Substitutions in a minibinder against a Streptomyces EVE domain-containing protein

The target is an EVE domain-containing protein from Streptomyces.

Target sequence: MTIVQNWIYCLRPAQTLMDGELATKEWVSALSETLPDRELCLAARRYMEPGDRVWFYFATPVREIAALAEVRSAPYELPGGSGPRWKVAVALDPHATSALCDQPVPLVALANQHPQGVFRATAADLALLEAHAGLRRERAA

Starting binder, 80 residues: SAEPDVAEARENIDDLEAKAKTAKKRLLEQIRGVFLANLEYLEAGYRDPKISPAIKAQIQGLIDRVERLIREVEEQIRRQ

Folding the sequences together gives this model.
Amino acid sequence: MTIVQNWIYCLRPAQTLMDGELATKEWVSALSETLPDRELCLAARRYMEPGDRVWFYFATPVREIAALAEVRSAPYELPGGSGPRWKVAVALDPHATSALCDQPVPLVALANQHPQGVFRATAADLALLEAHAGLRRERAA
Amino acid sequence: SAEPDVAEARENIDDLEAKAKTAKKRLLEQIRGVFLANLEYLEAGYRDPKISPAIKAQIQGLIDRVERLIREVEEQIRRQ
Repeated sequence: MTIVQNWIYCLRPAQTLMDGELATKEWVSALSETLPDRELCLAARRYMEPGDRVWFYFATPVREIAALAEVRSAPYELPGGSGPRWKVAVALDPHATSALCDQPVPLVALANQHPQGVFRATAADLALLEAHAGLRRERAA
Repeated sequence: SAEPDVAEARENIDDLEAKAKTAKKRLLEQIRGVFLANLEYLEAGYRDPKISPAIKAQIQGLIDRVERLIREVEEQIRRQ
């Protein structure tokens, strides 16, 4: 049994996650609403595991975390790739992404003021992220 | 801090310009939208009275460049 890891994944404005389309906040929001089961291929840390969470940080000019995805695969290599060695498949969480789009977590609220690449969320950042995403479990009634 | 990151903005603009060279209409429309967002960001930064004259000059150069790139992308869209 493994503890679910929480990754912050930085998306720059020119980055694509699906053929020929920029992975903008608007595109990710629209995708989560219309095709939530669509798997996206991300560059990955070798130690990502299925069930892990990926929190998307949209870089300048947006400077917000506004989407959440779940890792759906173990890390794998793409044939003939020239980029990062490891990839994972992820799928957007439509409810959490909708909540984050409504109330995003701004850069100024995060511990790391210069987010780059892919890194683990701190415990304090995770608590804030879960609250904005509507993932914090309420006490049982 | 709300201070604009001119280096990051320039890097993003470079990347988008490169993609625009071979982009089809749908991607060009996305790129145009991102250039407009960058323009808003840069204009807000330019108005900050605490920004040094050297940084304001860099921001102005990027504003001029982004405005030109928007016109070029709009023309590319019309040709398609």

All structures and binding effects described here are computed, and none has been measured.

The first mutant carries L16G in helix 1 of the binder, where the leucine rests against target P13 and A14. It is far inferior by the score to the template, meaning the best design so far, here the starting sequence. No reliable binding pose emerges. Glycine removes the side chain and tends to destabilize helices, so lost packing and a looser helix may both contribute.

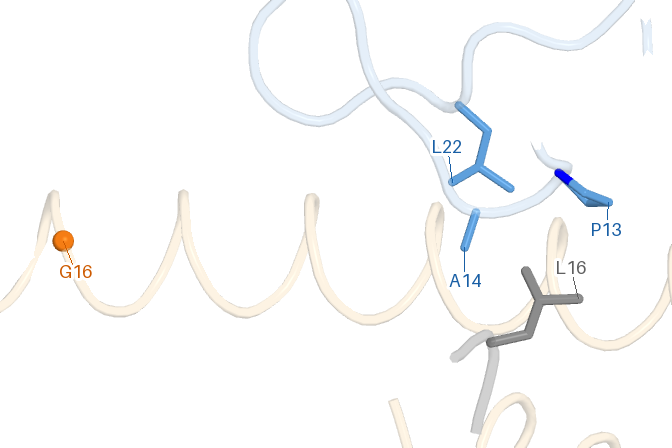
L16G laid onto the template's pose near target P13, A14 and L22, with the old side chain in gray, the new residue in orange and target residues in blue. In every panel, a dashed line is a polar contact in that particular model; the text follows the consensus of the predictions, so the two can differ.

L16I replaces the same leucine, against target P13 and A14, with its isomer. The predicted effect is strongly negative, and L16 stays. Again the binder cannot be placed with confidence. Isoleucine is similarly hydrophobic but branches closer to the backbone, which suggests that shape matters here.

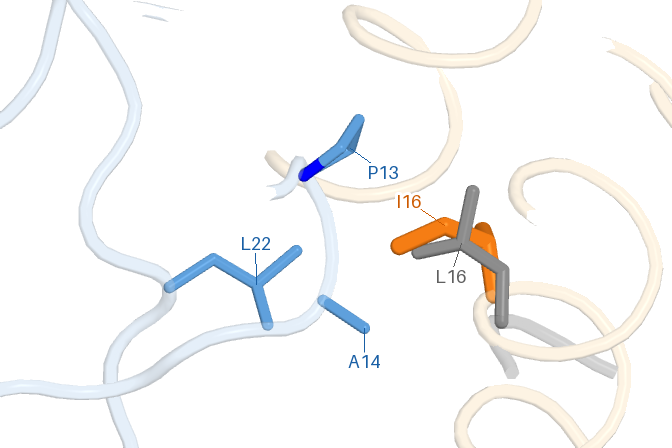
L16I beside target P13, A14 and L22.

E43R reverses a charge on helix 2, at a residue with no consistent target contact. The mutant is superior by the score and becomes the template. R43 makes no lasting contact either, so the interface contacts do not explain the gain.

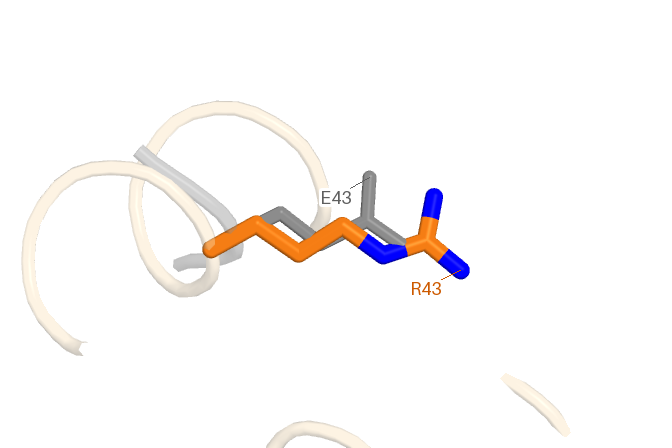
E43R, with no target residue near enough to be drawn.

L16I is next tested with R43 present, again replacing the leucine that lies on target P13 and A14. It is predicted to diminish binding greatly. This time the isoleucine is modelled against both residues, so reaching them is apparently not enough. Its β-branched side chain may fit the surface, or the helix itself, less well than leucine does.

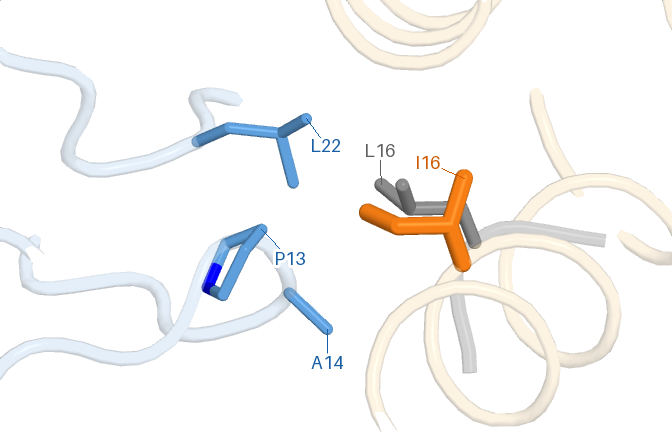
L16I in the R43 background, with target P13, A14 and L22.

Q30K/A37T alters two sites on helix 2. Binder Q30 lies against target E21 and L22 and hydrogen bonds to the L22 backbone, while binder A37 only grazes target P61. The pair is inferior by the score and is dropped. K30 forms a salt bridge with E21 in place of the glutamine's contacts, and T37 meets P61. The salt bridge may be a poor exchange for the hold on L22, although neither substitution is tested alone.

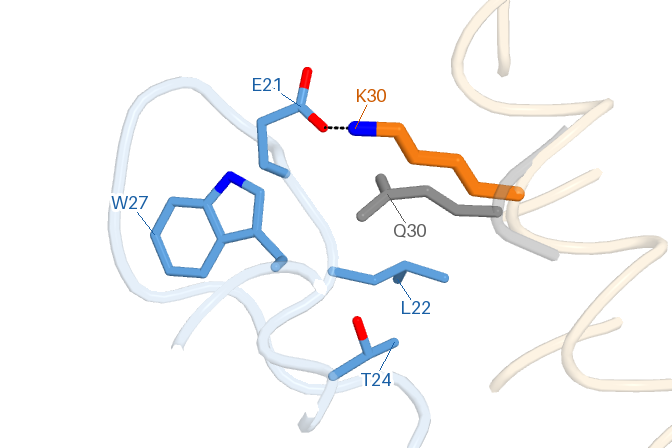
Q30K with target E21, L22, T24 and W27.

In R26N/I31M, also on helix 2, the original arginine lies along target E21 and forms a salt bridge with it, and the isoleucine has marginal contact with target L22. The predicted effect is large and negative. The mutant has no dependable pose from which to read contacts. Loss of the charge pair, asparagine's low helix propensity and altered packing at binder position 31 are all possible causes.

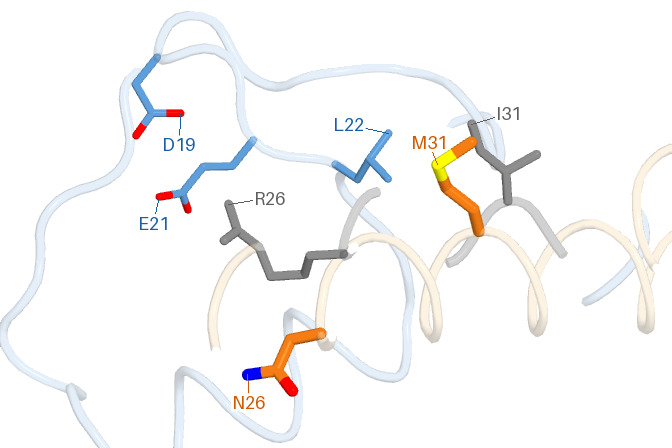
R26N/I31M near target D19, E21 and L22.

R26I changes only the arginine that pairs with target E21. This mutant is predicted to diminish binding, and the template keeps R26. I26 has no persistent contact with the target. The lost salt bridge may contribute, but so may the introduction of a β-branched residue into the helix.

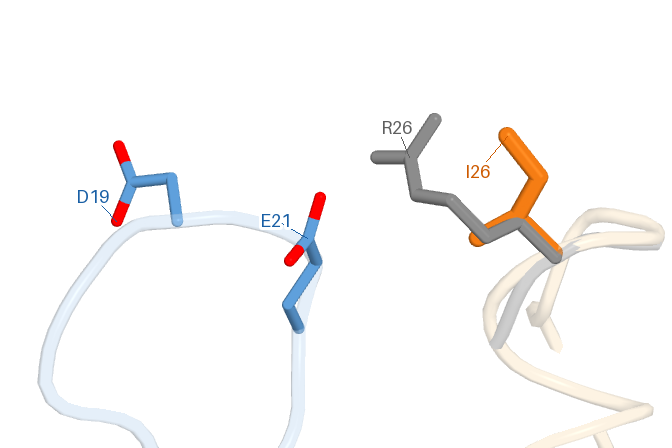
R26I near target D19 and E21.

L27D puts an acidic residue in place of the helix 2 leucine that sits against target L22. By the score it is far inferior, and no credible complex is obtained. A short, charged side chain is costly to bury against leucine, so the substitution probably disrupts a hydrophobic contact that helps seat the binder.

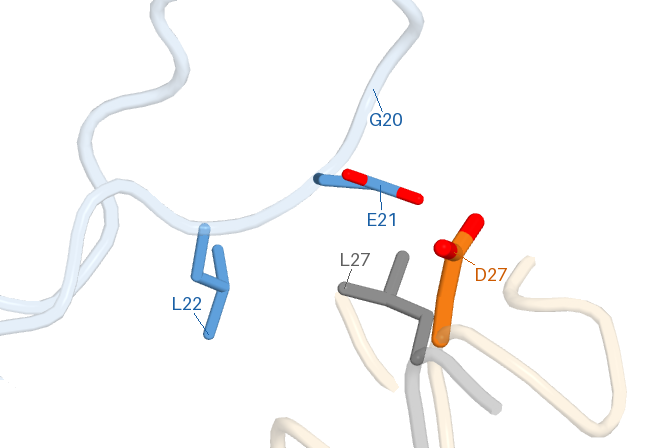
L27D with target G20, E21 and L22.

V34I adds a methyl group to a helix 2 valine that lightly brushes target P13, L22 and T24. The predicted effect is negative. I34 now presses against T24, but binder Q30 loses both its packing and its backbone hydrogen bond with target L22. The added bulk appears to gain one contact at the expense of more useful ones nearby.

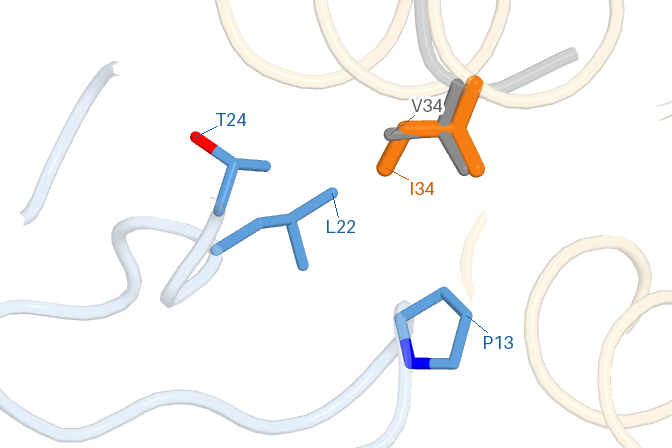
V34I among target P13, L22 and T24.

D15E/A44K lengthens a helix 1 aspartate that just reaches target R12 and A14, and replaces a helix 2 alanine that has no regular target contact. The pair is predicted to boost binding, and both substitutions join E43R in the template. E15 forms a salt bridge with R12 and rests on A14, K44 makes no stable contact, and binder L16 loses its contact with target P13. Glutamate's longer reach toward the arginine is a plausible cause of the gain, but its effect is not separated from that of A44K.

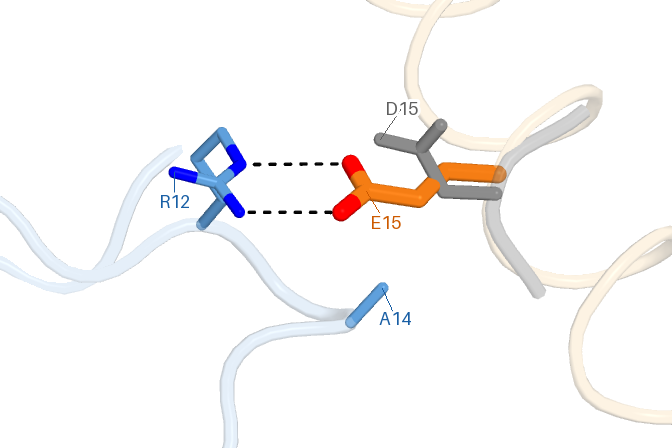
D15E beside target R12 and A14.

Y41I replaces a helix 2 tyrosine that covers target T60, P61 and R63 and hydrogen bonds to R63. The mutant is markedly inferior by the score. I41 still meets T60 and P61 but not R63. Elsewhere, binder D5 picks up packing and a salt bridge with R63, binder V34 settles on target P13, and binder Q30 no longer lies against target E21. These rearrangements do not seem to make up for the reach and broad surface of the aromatic ring.

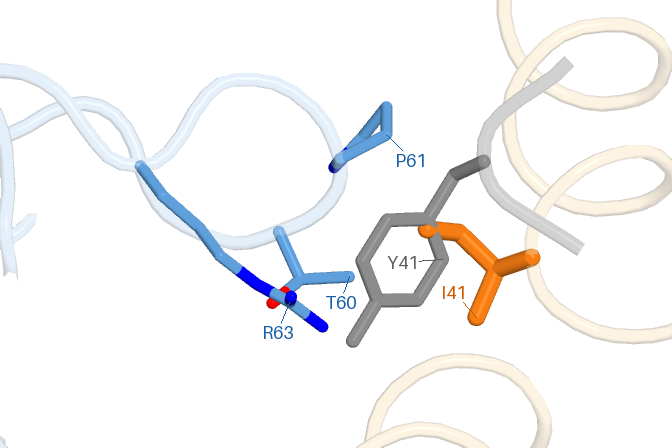
Y41I with target T60, P61 and R63.

S1N changes the binder's first residue, a loop serine in glancing contact with target R63 and V108. The predicted effect is neutral, and the template is unchanged. N1 holds no consistent contact, while binder E15 adds packing against target R12. This end of the chain probably contributes little to the interface.

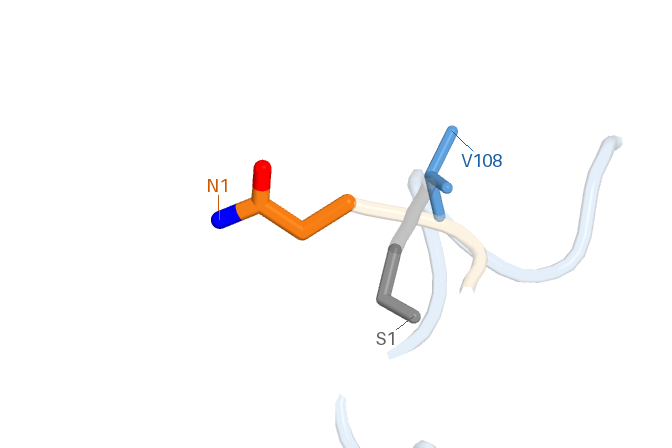
S1N near target V108.

V34I is now applied to the template containing E15 and K44, where the valine still only skims target P13, L22 and T24. It is again predicted to diminish binding. I34 contacts P13 and T24, and binder L16 regains P13. Binder E15 shifts its packing from target A14 to R12, and binder Q30 loses its packing against target E21. Q30 gives up a contact in both backgrounds, which suggests that the larger residue disturbs the fit one helical turn away.

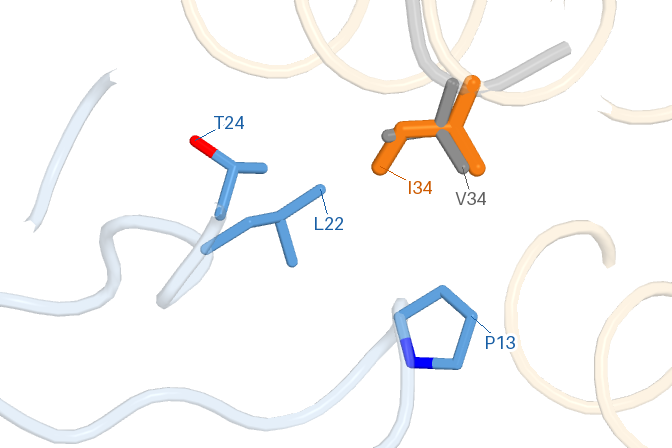
V34I in the E15/K44 background, with target P13, L22 and T24.

N38F introduces an aromatic ring on helix 2, where the asparagine lies against target P61. This mutant is superior by the score, and F38 is carried forward in the template. The ring spans target T60 and P61, and binder L16 recovers its contact with target P13. Aromatic rings pack well against proline, and broader nonpolar coverage of this target loop is the likely benefit.

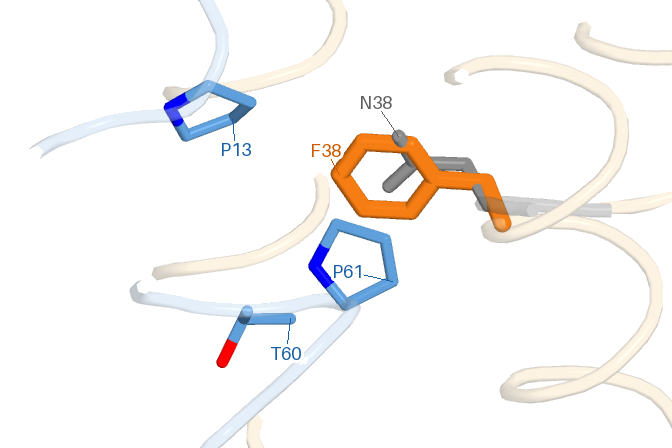
N38F with target P13, T60 and P61.

K19A/Y41G trims a side chain on each of helices 1 and 2. Binder K19 runs along target A14 and L22, and binder Y41 covers target T60, P61 and R63. Binding is predicted to diminish sharply, and no trustworthy pose is found. Packing is presumably lost at two separate patches. This agrees with the earlier sensitivity of position 41, but the share due to K19A is unknown.

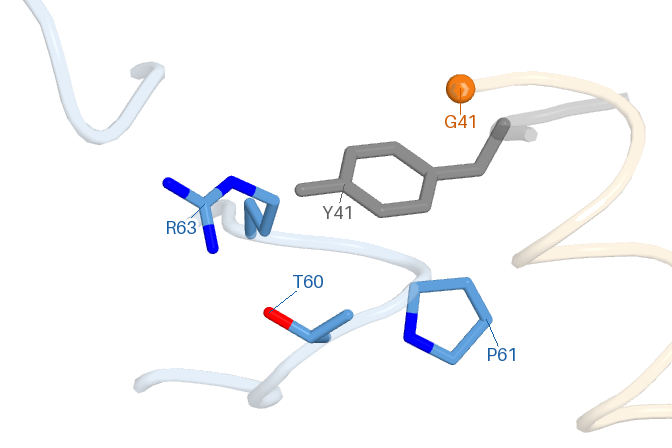
Y41G laid onto the template's pose, with target T60, P61 and R63.

N12L replaces a helix 1 asparagine that touches target P13 and hydrogen bonds to the backbone of target T60. The predicted effect is strongly negative. L12 contacts target R12, P13 and T60 but cannot form that bond. Binder L27 and Q30 gain contacts with target E21, while binder E8 and K19 lose packing against target T60 and L22, respectively. The hydrogen bond probably positions helix 1 in a way that nonpolar contact cannot.

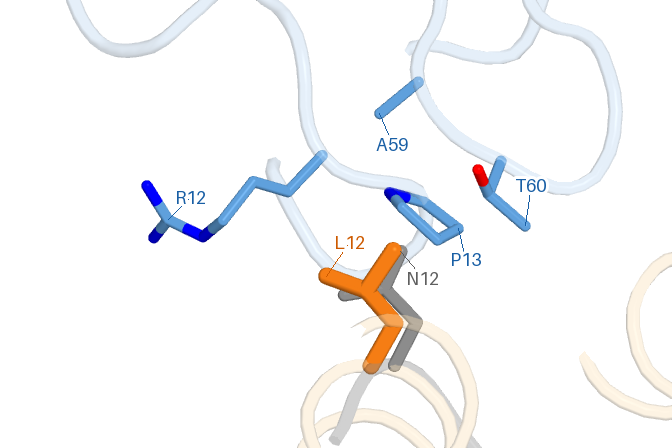
N12L with target R12, P13, A59 and T60.

D5Q/A9E changes a loop aspartate that grazes target R63 and a helix 1 alanine that grazes target T60. The mutant is far inferior by the score. Both new residues remain in only slight contact with the same partners, and binder Y41 gains a hydrogen bond to R63. These contacts do not account for the loss.

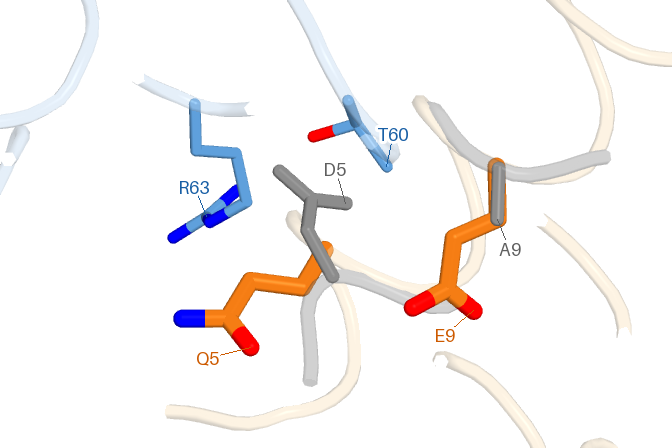
D5Q/A9E near target T60 and R63.

R26L exchanges the arginine that packs and pairs with target E21 for leucine. The mutant is about level with the template by the score, and R26 is retained. L26 has no lasting target contact, and binder Y41 gains a hydrogen bond to target R63. The salt bridge therefore seems dispensable in this background. Leucine suits a helix better than isoleucine, which could explain the contrast with R26I, although the two are tested on different templates.

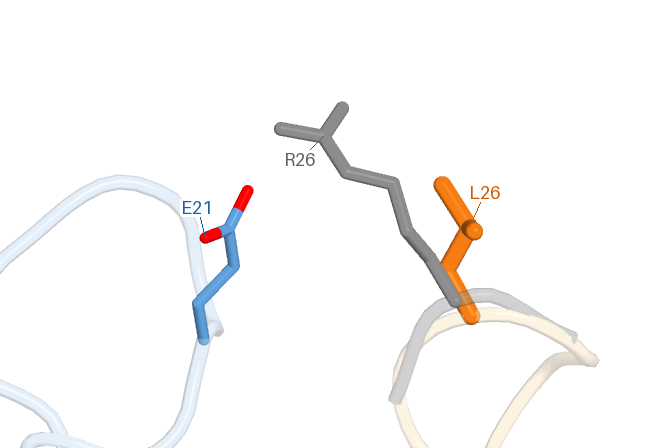
R26L beside target E21.

N12K substitutes lysine for the asparagine that contacts target P13 and bonds to the backbone of target T60. The predicted effect is negative, and N12 stays. K12 lies against target R12 and P13 without that bond, while binder A37 gains contact with target P61 and binder Y41 hydrogen bonds to target R63. As with leucine, the missing bond to the backbone is the likely cause, and a positive charge beside target R12 may add a penalty.

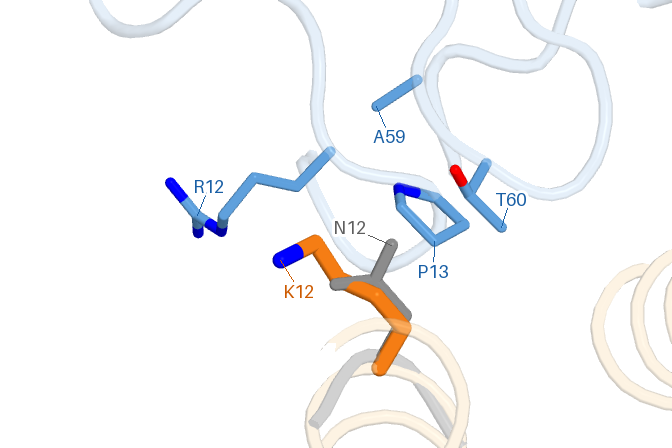
N12K with target R12, P13, A59 and T60.

The best design overall carries D15E/N38F/E43R/A44K. It is far superior to the starting binder by the score, and its interface is predicted with confidence.

Final sequence: SAEPDVAEARENIDELEAKAKTAKKRLLEQIRGVFLAFLEYLRKGYRDPKISPAIKAQIQGLIDRVERLIREVEEQIRRQ

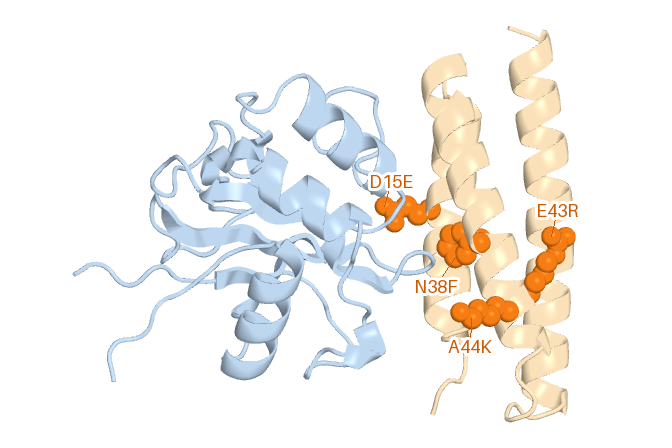
The final complex, with the target in pale blue, the binder in pale orange and the side chains that differ from the start as orange spheres.

The predictions favor a binder whose two contacting helices cover three loop segments of the target: R12 to A14, E21 and L22, and T60 and P61 with the nearby strand residue R63. On helix 1 they favor leucine at position 16 against target P13 and A14, and asparagine at 12 to hydrogen bond to the target T60 backbone. Glutamate at 15 pairs with target R12, though its benefit is seen only together with A44K. Binder E8 engages target T60 and R63, and binder K19 lies on target A14 and L22, but neither is tested alone.

On helix 2 the predictions favor leucine at 27 and glutamine at 30 around target L22, a compact valine at 34, and aromatic residues at 38 and 41 over target T60 and P61. Position 26 accepts arginine or leucine, and arginine is preferred to glutamate at 43 for reasons the contacts do not reveal. They disfavor isoleucine at 16, 26, 34 and 41, glycine in place of large packing residues, aspartate at 27, and side chains at 12 that give up the bond to the target backbone, even when they touch more of the target.